Designing a minibinder against a 4VR domain

A phenylalanine sits in a short loop of the target, just ahead of a helix, with a glycine and an alanine beside it. That loop is part of a site that also spans several helices and a strand. The target is a 4-vinyl reductase (4VR) domain-containing protein from a Candidatus Lokiarchaeota archaeon, and the binder is a helical, 63-residue miniprotein.

Target sequence: MKVFEIGSNVKVIGQTIMSIVDAMGAFKARAYEYLEENGIKDIKDDGWYSAQGFLNVLKKNYERTGDSSLKVIGMKVPEKAVLPPQIDDIVGVLNLLDKTYQMNHQGGNIGNYSFTKTGDRTGTMVCDNPYPCAFDQALIESFMNKFRERGALPSVKHAEGDCRMEGANSCTYNIKW

Starting binder: QDLEDILDKFDRYVSVDLIKELVELVEETENPKEREQAIKSLEEIAAYAKFFLKKIIEYLKEQ

This is the structural model for those sequences.
């Protein structure tokens, strides 16, 4: 899917928006300002809001600081996520990502996150969705960190080839744990 | 864990561009809460830098 663009009828749940606002920390007031410019205010966790409006907020942050703020946001969002108790390993959380993504949007095509385990401790994530690739890279890594072994750091590297930030429809990440 | 992965994480989470923007916010904001949060964000970056530098040093000592 084209980055930062989505169908006009697509909505995102308020809880997802608030997770991003909270992750922006010192820039929270700026986040609310950008949301209001896009017609999003009085956010309730169970409310539904313009997904294009939300993507415009992420785009404006990208235009201001490039990848930096997106990486911080992506890293911080999973730190406070409450996971189902049956999710107890890296493969489990990586397979959950798409399900959570689908549950938090409605009203049209939103693309997906597609995880494939390729070896005992390796896999790929294909992100075919409108979200920016630096956010996704940090998000995937941060979710993996919840279950990583002591002394090991997860590896999430953008594969050579297609990149959504360069006009492609998807990004692929090579994953090691 | 190889050194390239550790250096990549350092570069991603210890951002000069983000540090510059946080410093600018601290100097310009009239909101005490924004100032406090910006300083807290700088402290978090320092912690990441310390963590990843420690990992780099451990890797190099094991060579």
């Amino acid at each position: 899917m084209k980055v930062f663009e989505i169908g006009s009828n697509v909505k995102v749940i308020g809880q997802t928006i608030m997770s991003i606002v909270d992750a922006m920390g010192a820039f929270k007031a700026r986040a609310y300002e950008y949301l209001e410019e896009n017609g999003i205010k009085d956010i309730k966790d169970d409310g539904w809001y313009s997904a294009q409006g939300f993507l415009n907020v992420l785009k404006k942050n990208y235009e201001r600081t490039g990848d930096s703020s997106l990486k911080v946001i992506g890293m911080k969002v999973p730190e406070k996520a409450v996971l189902p108790p049956q999710i107890d390993d890296i493969v489990g959380v990586l397979n959950l990502l798409d399900k959570t993504y689908q549950m938090n949007h409605q009203g049209g095509n939103i693309g997906n996150y597609s995880f494939t385990k390729t070896g005992d401790r390796t896999g790929t994530m294909v992100c075919d969705n409108p979200y920016p690739c630096a956010f996704d890279q940090a998000l995937i890594e941060s979710f993996m960190n919840k279950f990583r072994e002591r002394g090991a750091l997860p590896s999430v590297k953008h594969a050579e080839g297609d990149c959504r930030m360069e006009g492609a429809n998807s990004c692929t990440y090579n994953i090691k744990w | 864990q190889d050194l390239e992965d550790i250096l990549d994480k350092f570069d991603r989470y210890v951002s000069v561009d983000l540090i510059k923007e946080l410093v600018e916010l601290v100097e310009e904001t009239e909101n005490p809460k924004e100032r406090e949060q910006a300083i807290k964000s700088l402290e978090e970056i320092a912690a990441y830098a310390k963590f990843f530098l420690k990992k780099i040093i451990e890797y190099l000592k094991e060579q």

All structures and binding effects here are computed predictions, not measurements. Each step changes the baseline, the best design so far, and is compared with it. At the outset, the binder has no reliably modelled position on the target.

Step 1. True or false: Y13->F with E34->Y is predicted to outperform the baseline? These binder residues sit in helices 1 and 3, and neither has contacts we can trust yet. Result: False, the pair is predicted to underperform. The variant's placement is also uncertain, so contacts offer no explanation, and neither change can be blamed alone. Both are dropped.

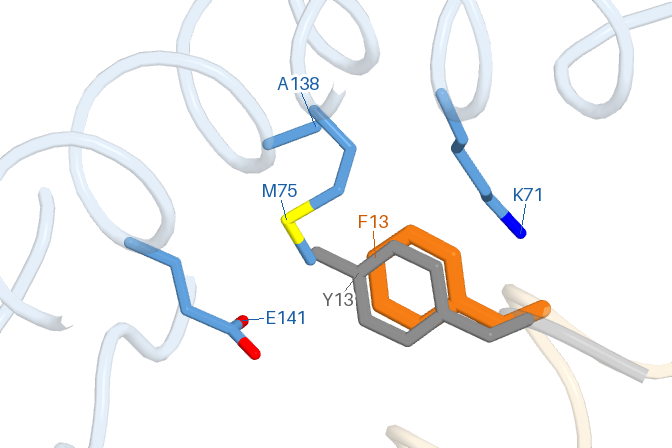
Y13->F near target K71, M75, A138 and E141, with the old side chain gray, the new one orange and target residues blue. These views use one predicted model apiece and draw its polar contacts as dashes; the text goes by what most predictions agree on, which may be fewer bonds.

Step 2. Up, down or flat: predicted binding after E21->Y? The binder's E21 is in helix 2, with no known partner. Result: Down. Trading this acid for an aromatic ring leaves the complex unresolved, with no contacts to explain the decline. E21 stays.

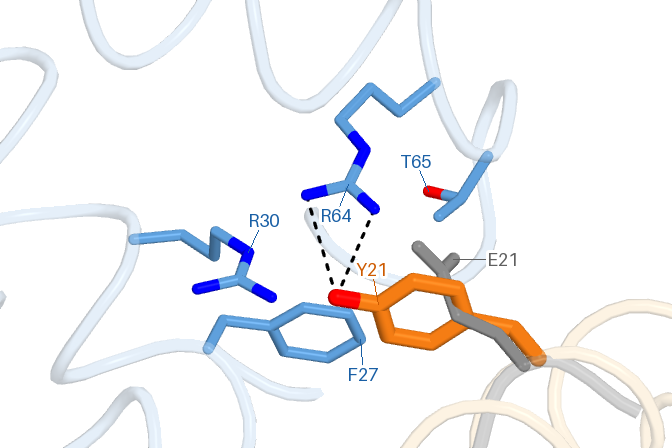
E21->Y with target F27, R30, R64 and T65.

Step 3. Do L25->F and E34->D affect predicted binding? The first enlarges a hydrophobic residue in binder helix 2, and the second shortens an acid in helix 3. Neither original has an established contact. Result: They seem to, as binding weakens in the model. There is still no dependable arrangement to interpret, and both are discarded.

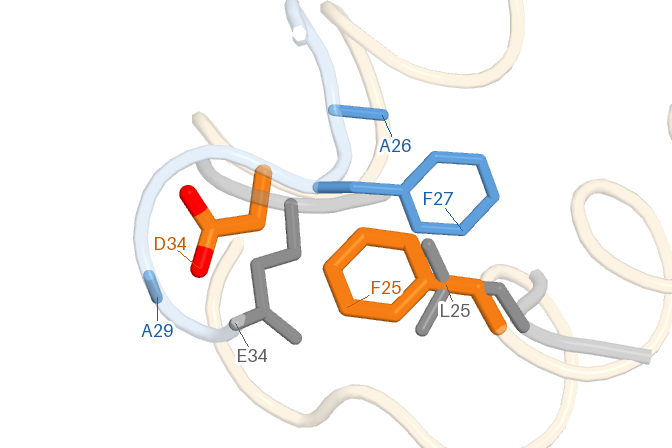
L25->F and E34->D with target A26, F27 and A29.

Step 4. Does E62->S help or harm predicted binding? E62 is at the end of binder helix 3, its contacts undetermined. Result: Neither, really. The serine makes no lasting contact with the target, which probably explains the tie. The baseline stands.

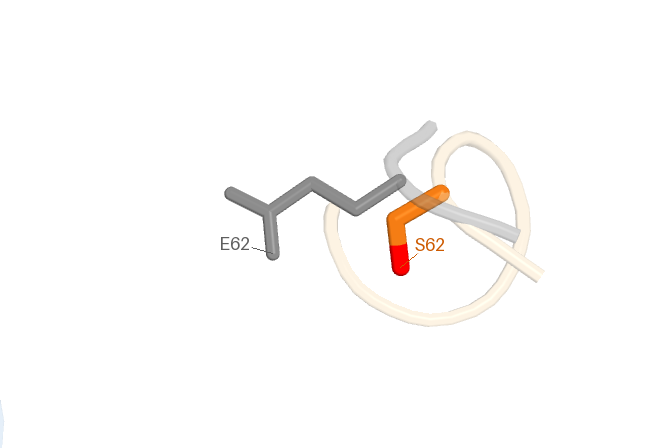
E62->S, with no target residue close enough to draw.

Step 5. Should D8->E be a priority when choosing binders to make? It lengthens an acid in binder helix 1 whose partners are unknown. Result: No particular reason, since predicted binding is about the same. The glutamate only grazes the target's Q137 and K157, apparently too lightly to matter. D8 stays.

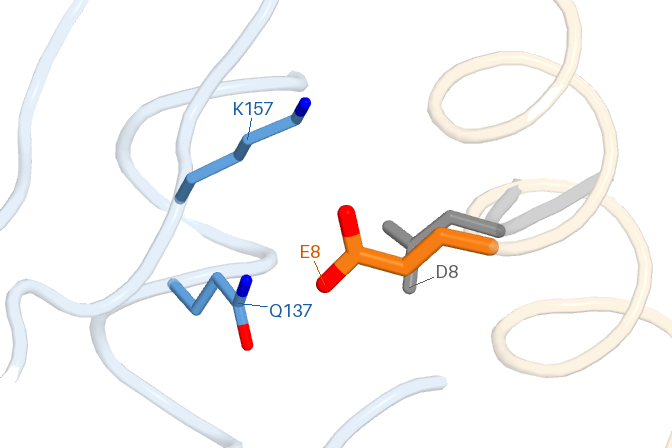
D8->E with target Q137 and K157.

Step 6. True or false: L18->Y is predicted to outperform the baseline? L18, in binder helix 2, has no defined contacts so far. Result: True, and by a wide margin. The binder now has a credible placement, with Y18 resting against the target's F27 and V72. A broad aromatic ring suits these nonpolar neighbors and probably provides an anchor that leucine could not. This becomes the baseline.

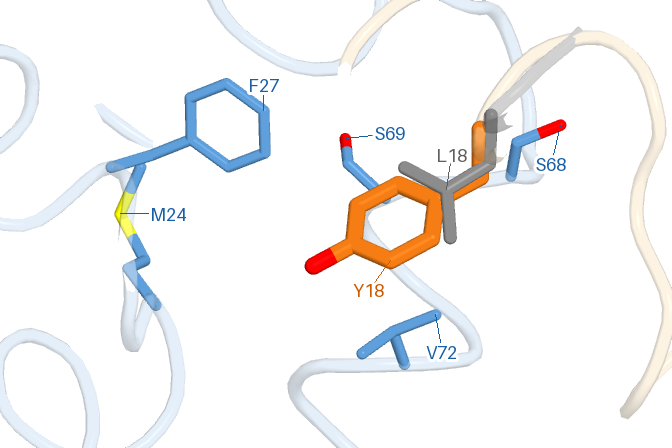
L18->Y with target M24, F27, S68, S69 and V72.

Step 7. Up, down or flat: predicted binding after Y48->D? Y48, in binder helix 3, lies against the target's M75. Result: Flat. The aspartate holds no steady contact, yet little changes, suggesting that this ring's packing contributes little. The baseline keeps Y48.

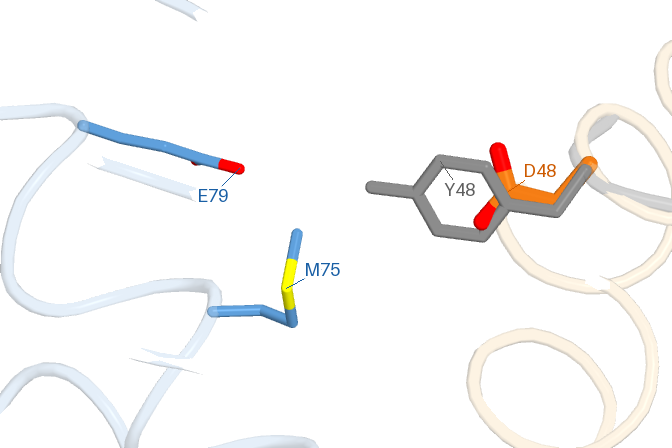
Y48->D with target M75 and E79.

Step 8. Does E34->S affect predicted binding? The binder's E34 just brushes the target's A26 and A29. Result: It seems to, with weaker binding expected. Serine retains only a faint touch on A26, too small a difference to explain the loss. Glutamate favors helices more than serine does, so the cost may lie within the binder. E34 stays.

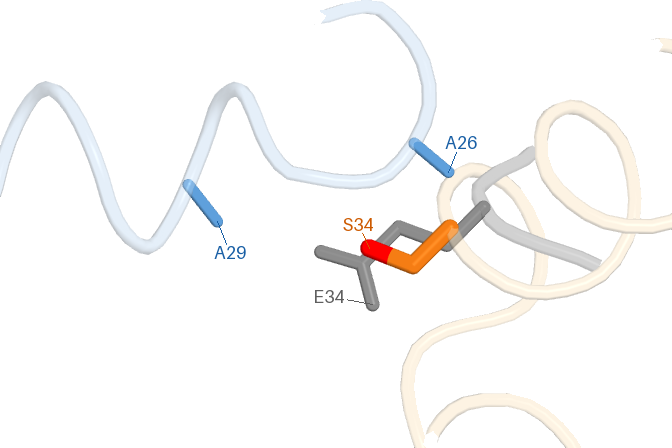
E34->S with target A26 and A29.

Step 9. Do K9->Q and E43->K help or harm predicted binding? K9, in binder helix 1, forms a salt bridge with the target's E141, leans on L153 and hydrogen bonds to the backbone of P154. E43, in helix 3, has no regular target partner. Result: They help. Q9 gives up the salt bridge but packs against E141, keeps the L153 and P154 contacts, and adds a hydrogen bond to target N145. Nearby, the binder's E4, I6 and R12 settle against target K157, L153 and A138 respectively, while binder Y13 loses a hydrogen bond to E141. K43 stays clear of the target. Glutamine's amide, able to donate and accept hydrogen bonds, may seat helix 1 better, but neither change is tested alone. Both enter the baseline.

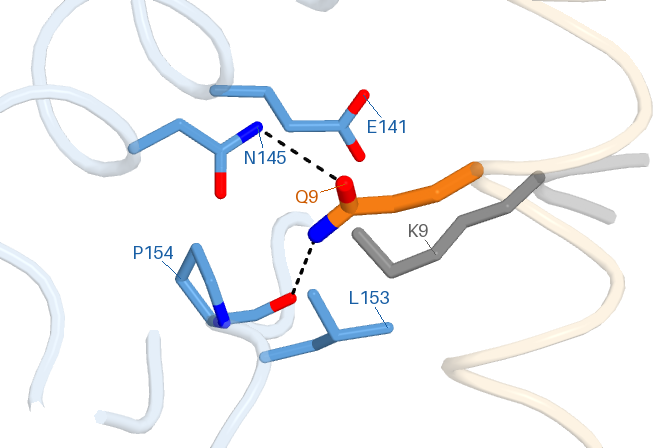
K9->Q with target E141, N145, L153 and P154.

Step 10. Should E28->T be a priority? E28, in binder helix 2, makes no consistent contact with the target. Result: No particular reason, as expected binding is essentially unchanged. Threonine finds no partner either, so the position appears to lie outside the interface. The change is not kept.

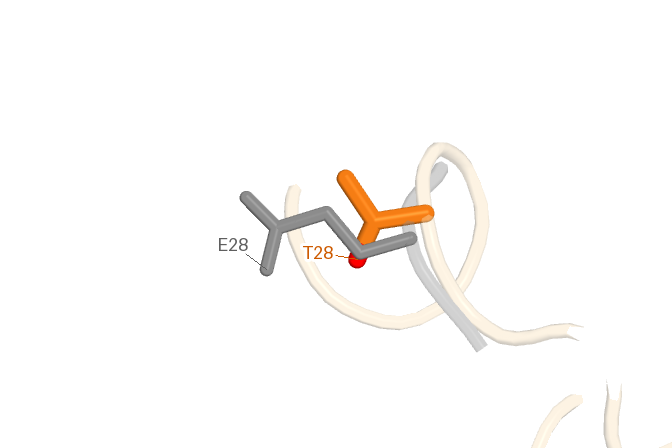
E28->T, with no target residue in drawing range.

Step 11. True or false: S41->E is predicted to outperform the baseline? S41, in binder helix 3, has no persistent hold on the target. Result: True. E41 hydrogen bonds to the backbone of target A26 and forms a salt bridge with K76. The binder's E44 loses its own bridge to K76, while Y18 gains a hydrogen bond to that lysine. Glutamate's length and negative charge likely let it engage the loop and the lysine together. It joins the baseline.

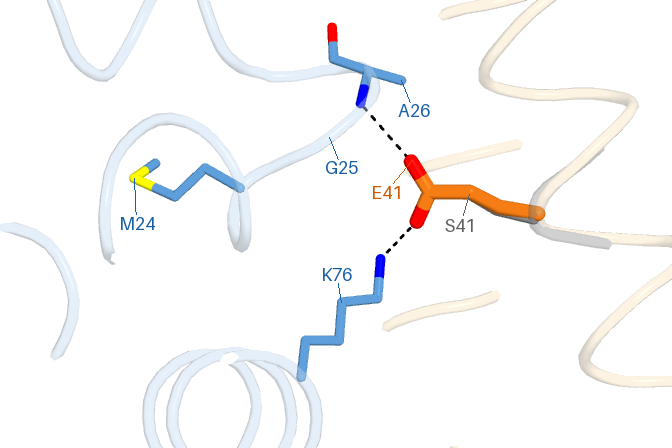
S41->E with target M24, G25, A26 and K76.

Step 12. Up, down or flat: predicted binding after D5->Y? D5, in binder helix 1, packs against and hydrogen bonds to the target's S155, and forms a salt bridge with K157. Result: Sharply down. Tyrosine looks well connected, lying across target L153, P154 and S155 and hydrogen bonding to E141 and the backbones of P154 and V156. But the bridge from position 5 is gone, and although binder D2 picks up K157, Q1 and I6 lose contacts with L153, and E4 stops packing against K157. The bulky ring may disturb how the start of the helix sits, a cost that new contacts here and elsewhere do not repay. D5 stays.

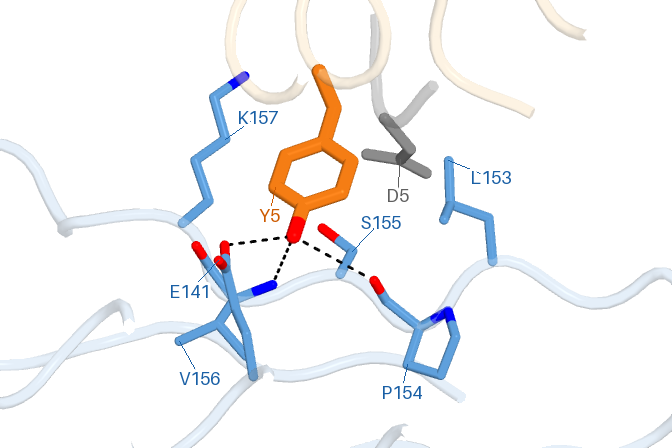
D5->Y with target E141, L153, P154, S155, V156 and K157.

Step 13. Do E34->R and E41->K affect predicted binding? The binder's E34 skims target A26 and A29, while E41 holds the A26 backbone and K76. Result: They seem to, and binding weakens greatly in the model. The binder no longer has a trustworthy placement. A lysine at 41 would plausibly repel target K76, but E34->S was also unfavorable on its own, so either charge reversal could contribute. Both are dropped.

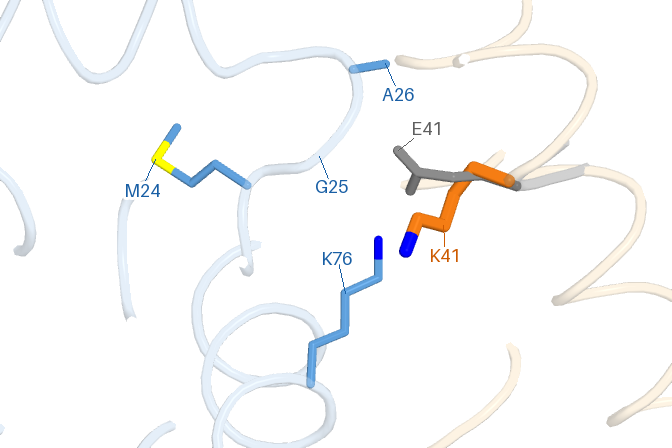
E41->K, laid onto the earlier design's pose, with target M24, G25, A26 and K76.

Step 14. Do Y13->D and A38->F help or harm predicted binding? The binder's Y13 rests on target M75 and hydrogen bonds to N145, and A38, in helix 3, only just reaches target A26. Result: They harm it badly. The modelled arrangement becomes unreliable. Aspartate would put a negative charge near target E79 and E141, and phenylalanine might crowd the A26 loop, but these possibilities cannot be separated. Neither change is kept.

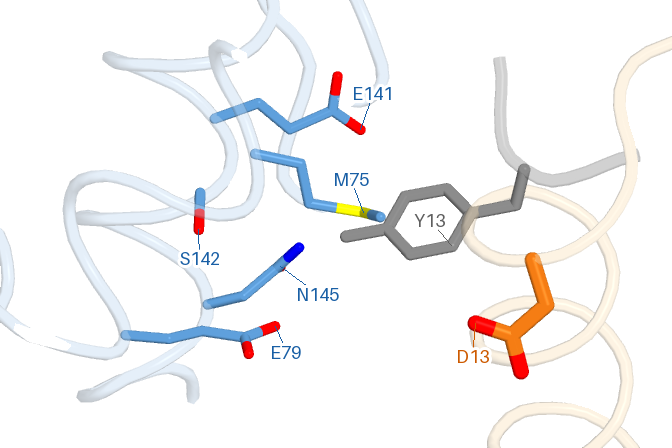
Y13->D with target M75, E79, E141, S142 and N145.

Step 15. Should Y13->N be a priority? This time the binder's tyrosine, with its M75 packing and N145 hydrogen bond, is replaced alone. Result: No, predicted binding falls steeply. Asparagine barely reaches target M75 and E141. Other helix 1 contacts go too: D5's packing on target S155, Q9's bond to N145 and R12's packing on A138. Since even a neutral replacement fares poorly, the position seems to need tyrosine's reach, with a ring for the methionine and a hydroxyl for N145. Y13 stays.

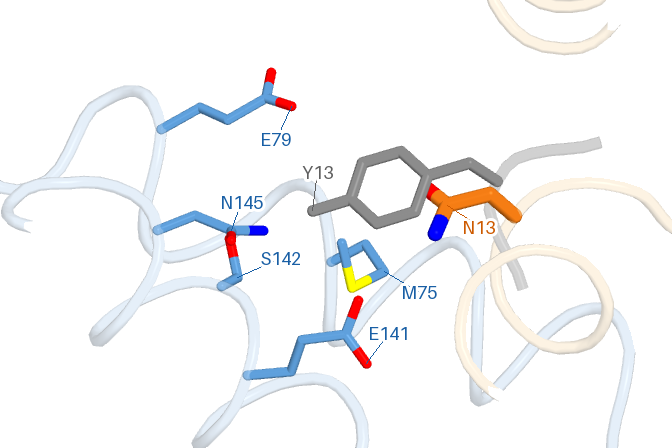
Y13->N with target M75, E79, E141, S142 and N145.

Step 16. True or false: D11->W with Q37->L is predicted to outperform the baseline? D11, in binder helix 1, lightly touches target K71, and Q37, in helix 3, lies against G25 and A26. Result: False, it is predicted to underperform by far. Tryptophan still only grazes K71, and leucine keeps A26 but loses G25. The binder's Q9 and Y13 gain hydrogen bonds to target E141, and E21 meets T65, but Q9 releases N145, and D5 and I6 lose their packing on S155 and L153. Helix 1 may have shifted, though neither change can be singled out. Both are discarded.

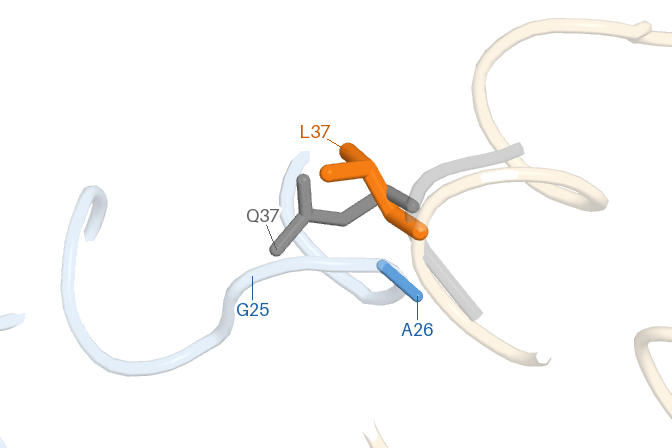
Q37->L with target G25 and A26.

The best design is the one from step 11, carrying L18->Y, K9->Q, E43->K and S41->E. It is predicted to bind far better than the starting binder, with a confidently modelled interface.

Final binder: QDLEDILDQFDRYVSVDYIKELVELVEETENPKEREQAIKELKEIAAYAKFFLKKIIEYLKEQ

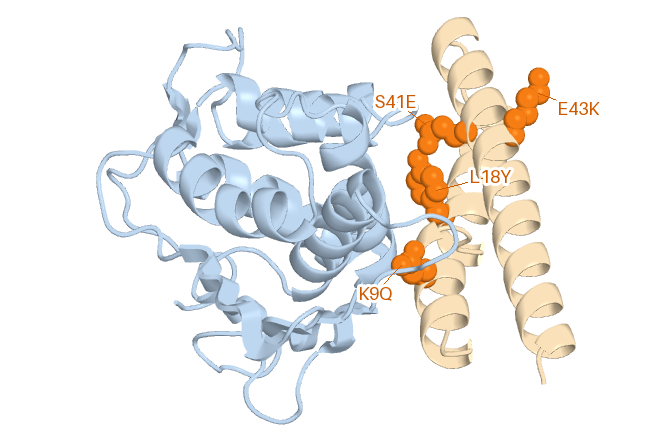
The final complex, with the target pale blue, the binder pale orange and the side chains that differ from the start as orange spheres.

So what does this target want? Around its F27, the predictions favor an aromatic residue at binder position 18, with tyrosine covering F27 and V72 and hydrogen bonding to K76. The binder's L22 and L25 add nonpolar packing on F27, and E21 pairs with target R30 and R64. Position 41 favors a long acid that reaches both K76 and the A26 backbone, with binder Q37 lying along the same loop.

Along binder helix 1, the predictions favor a small acid at 5 for target S155 and K157, and tyrosine at 13 for M75 and N145. Glutamine at 9 fits the polar patch around N145, though its gain is shared with E43->K. Binder R12 pairs with target E141, while Q1, I6, Q9, F51, F52 and K55 gather around target L153.

The models argue against a bulky ring at binder position 5, a short polar residue at 13, serine at 34, and reversing the charges at 34 and 41 together. Positions 8, 28, 48 and 62 tolerate the changes tried. Extra hydrophobic bulk is no general remedy: the one large predicted gain comes from a ring placed against a nonpolar patch.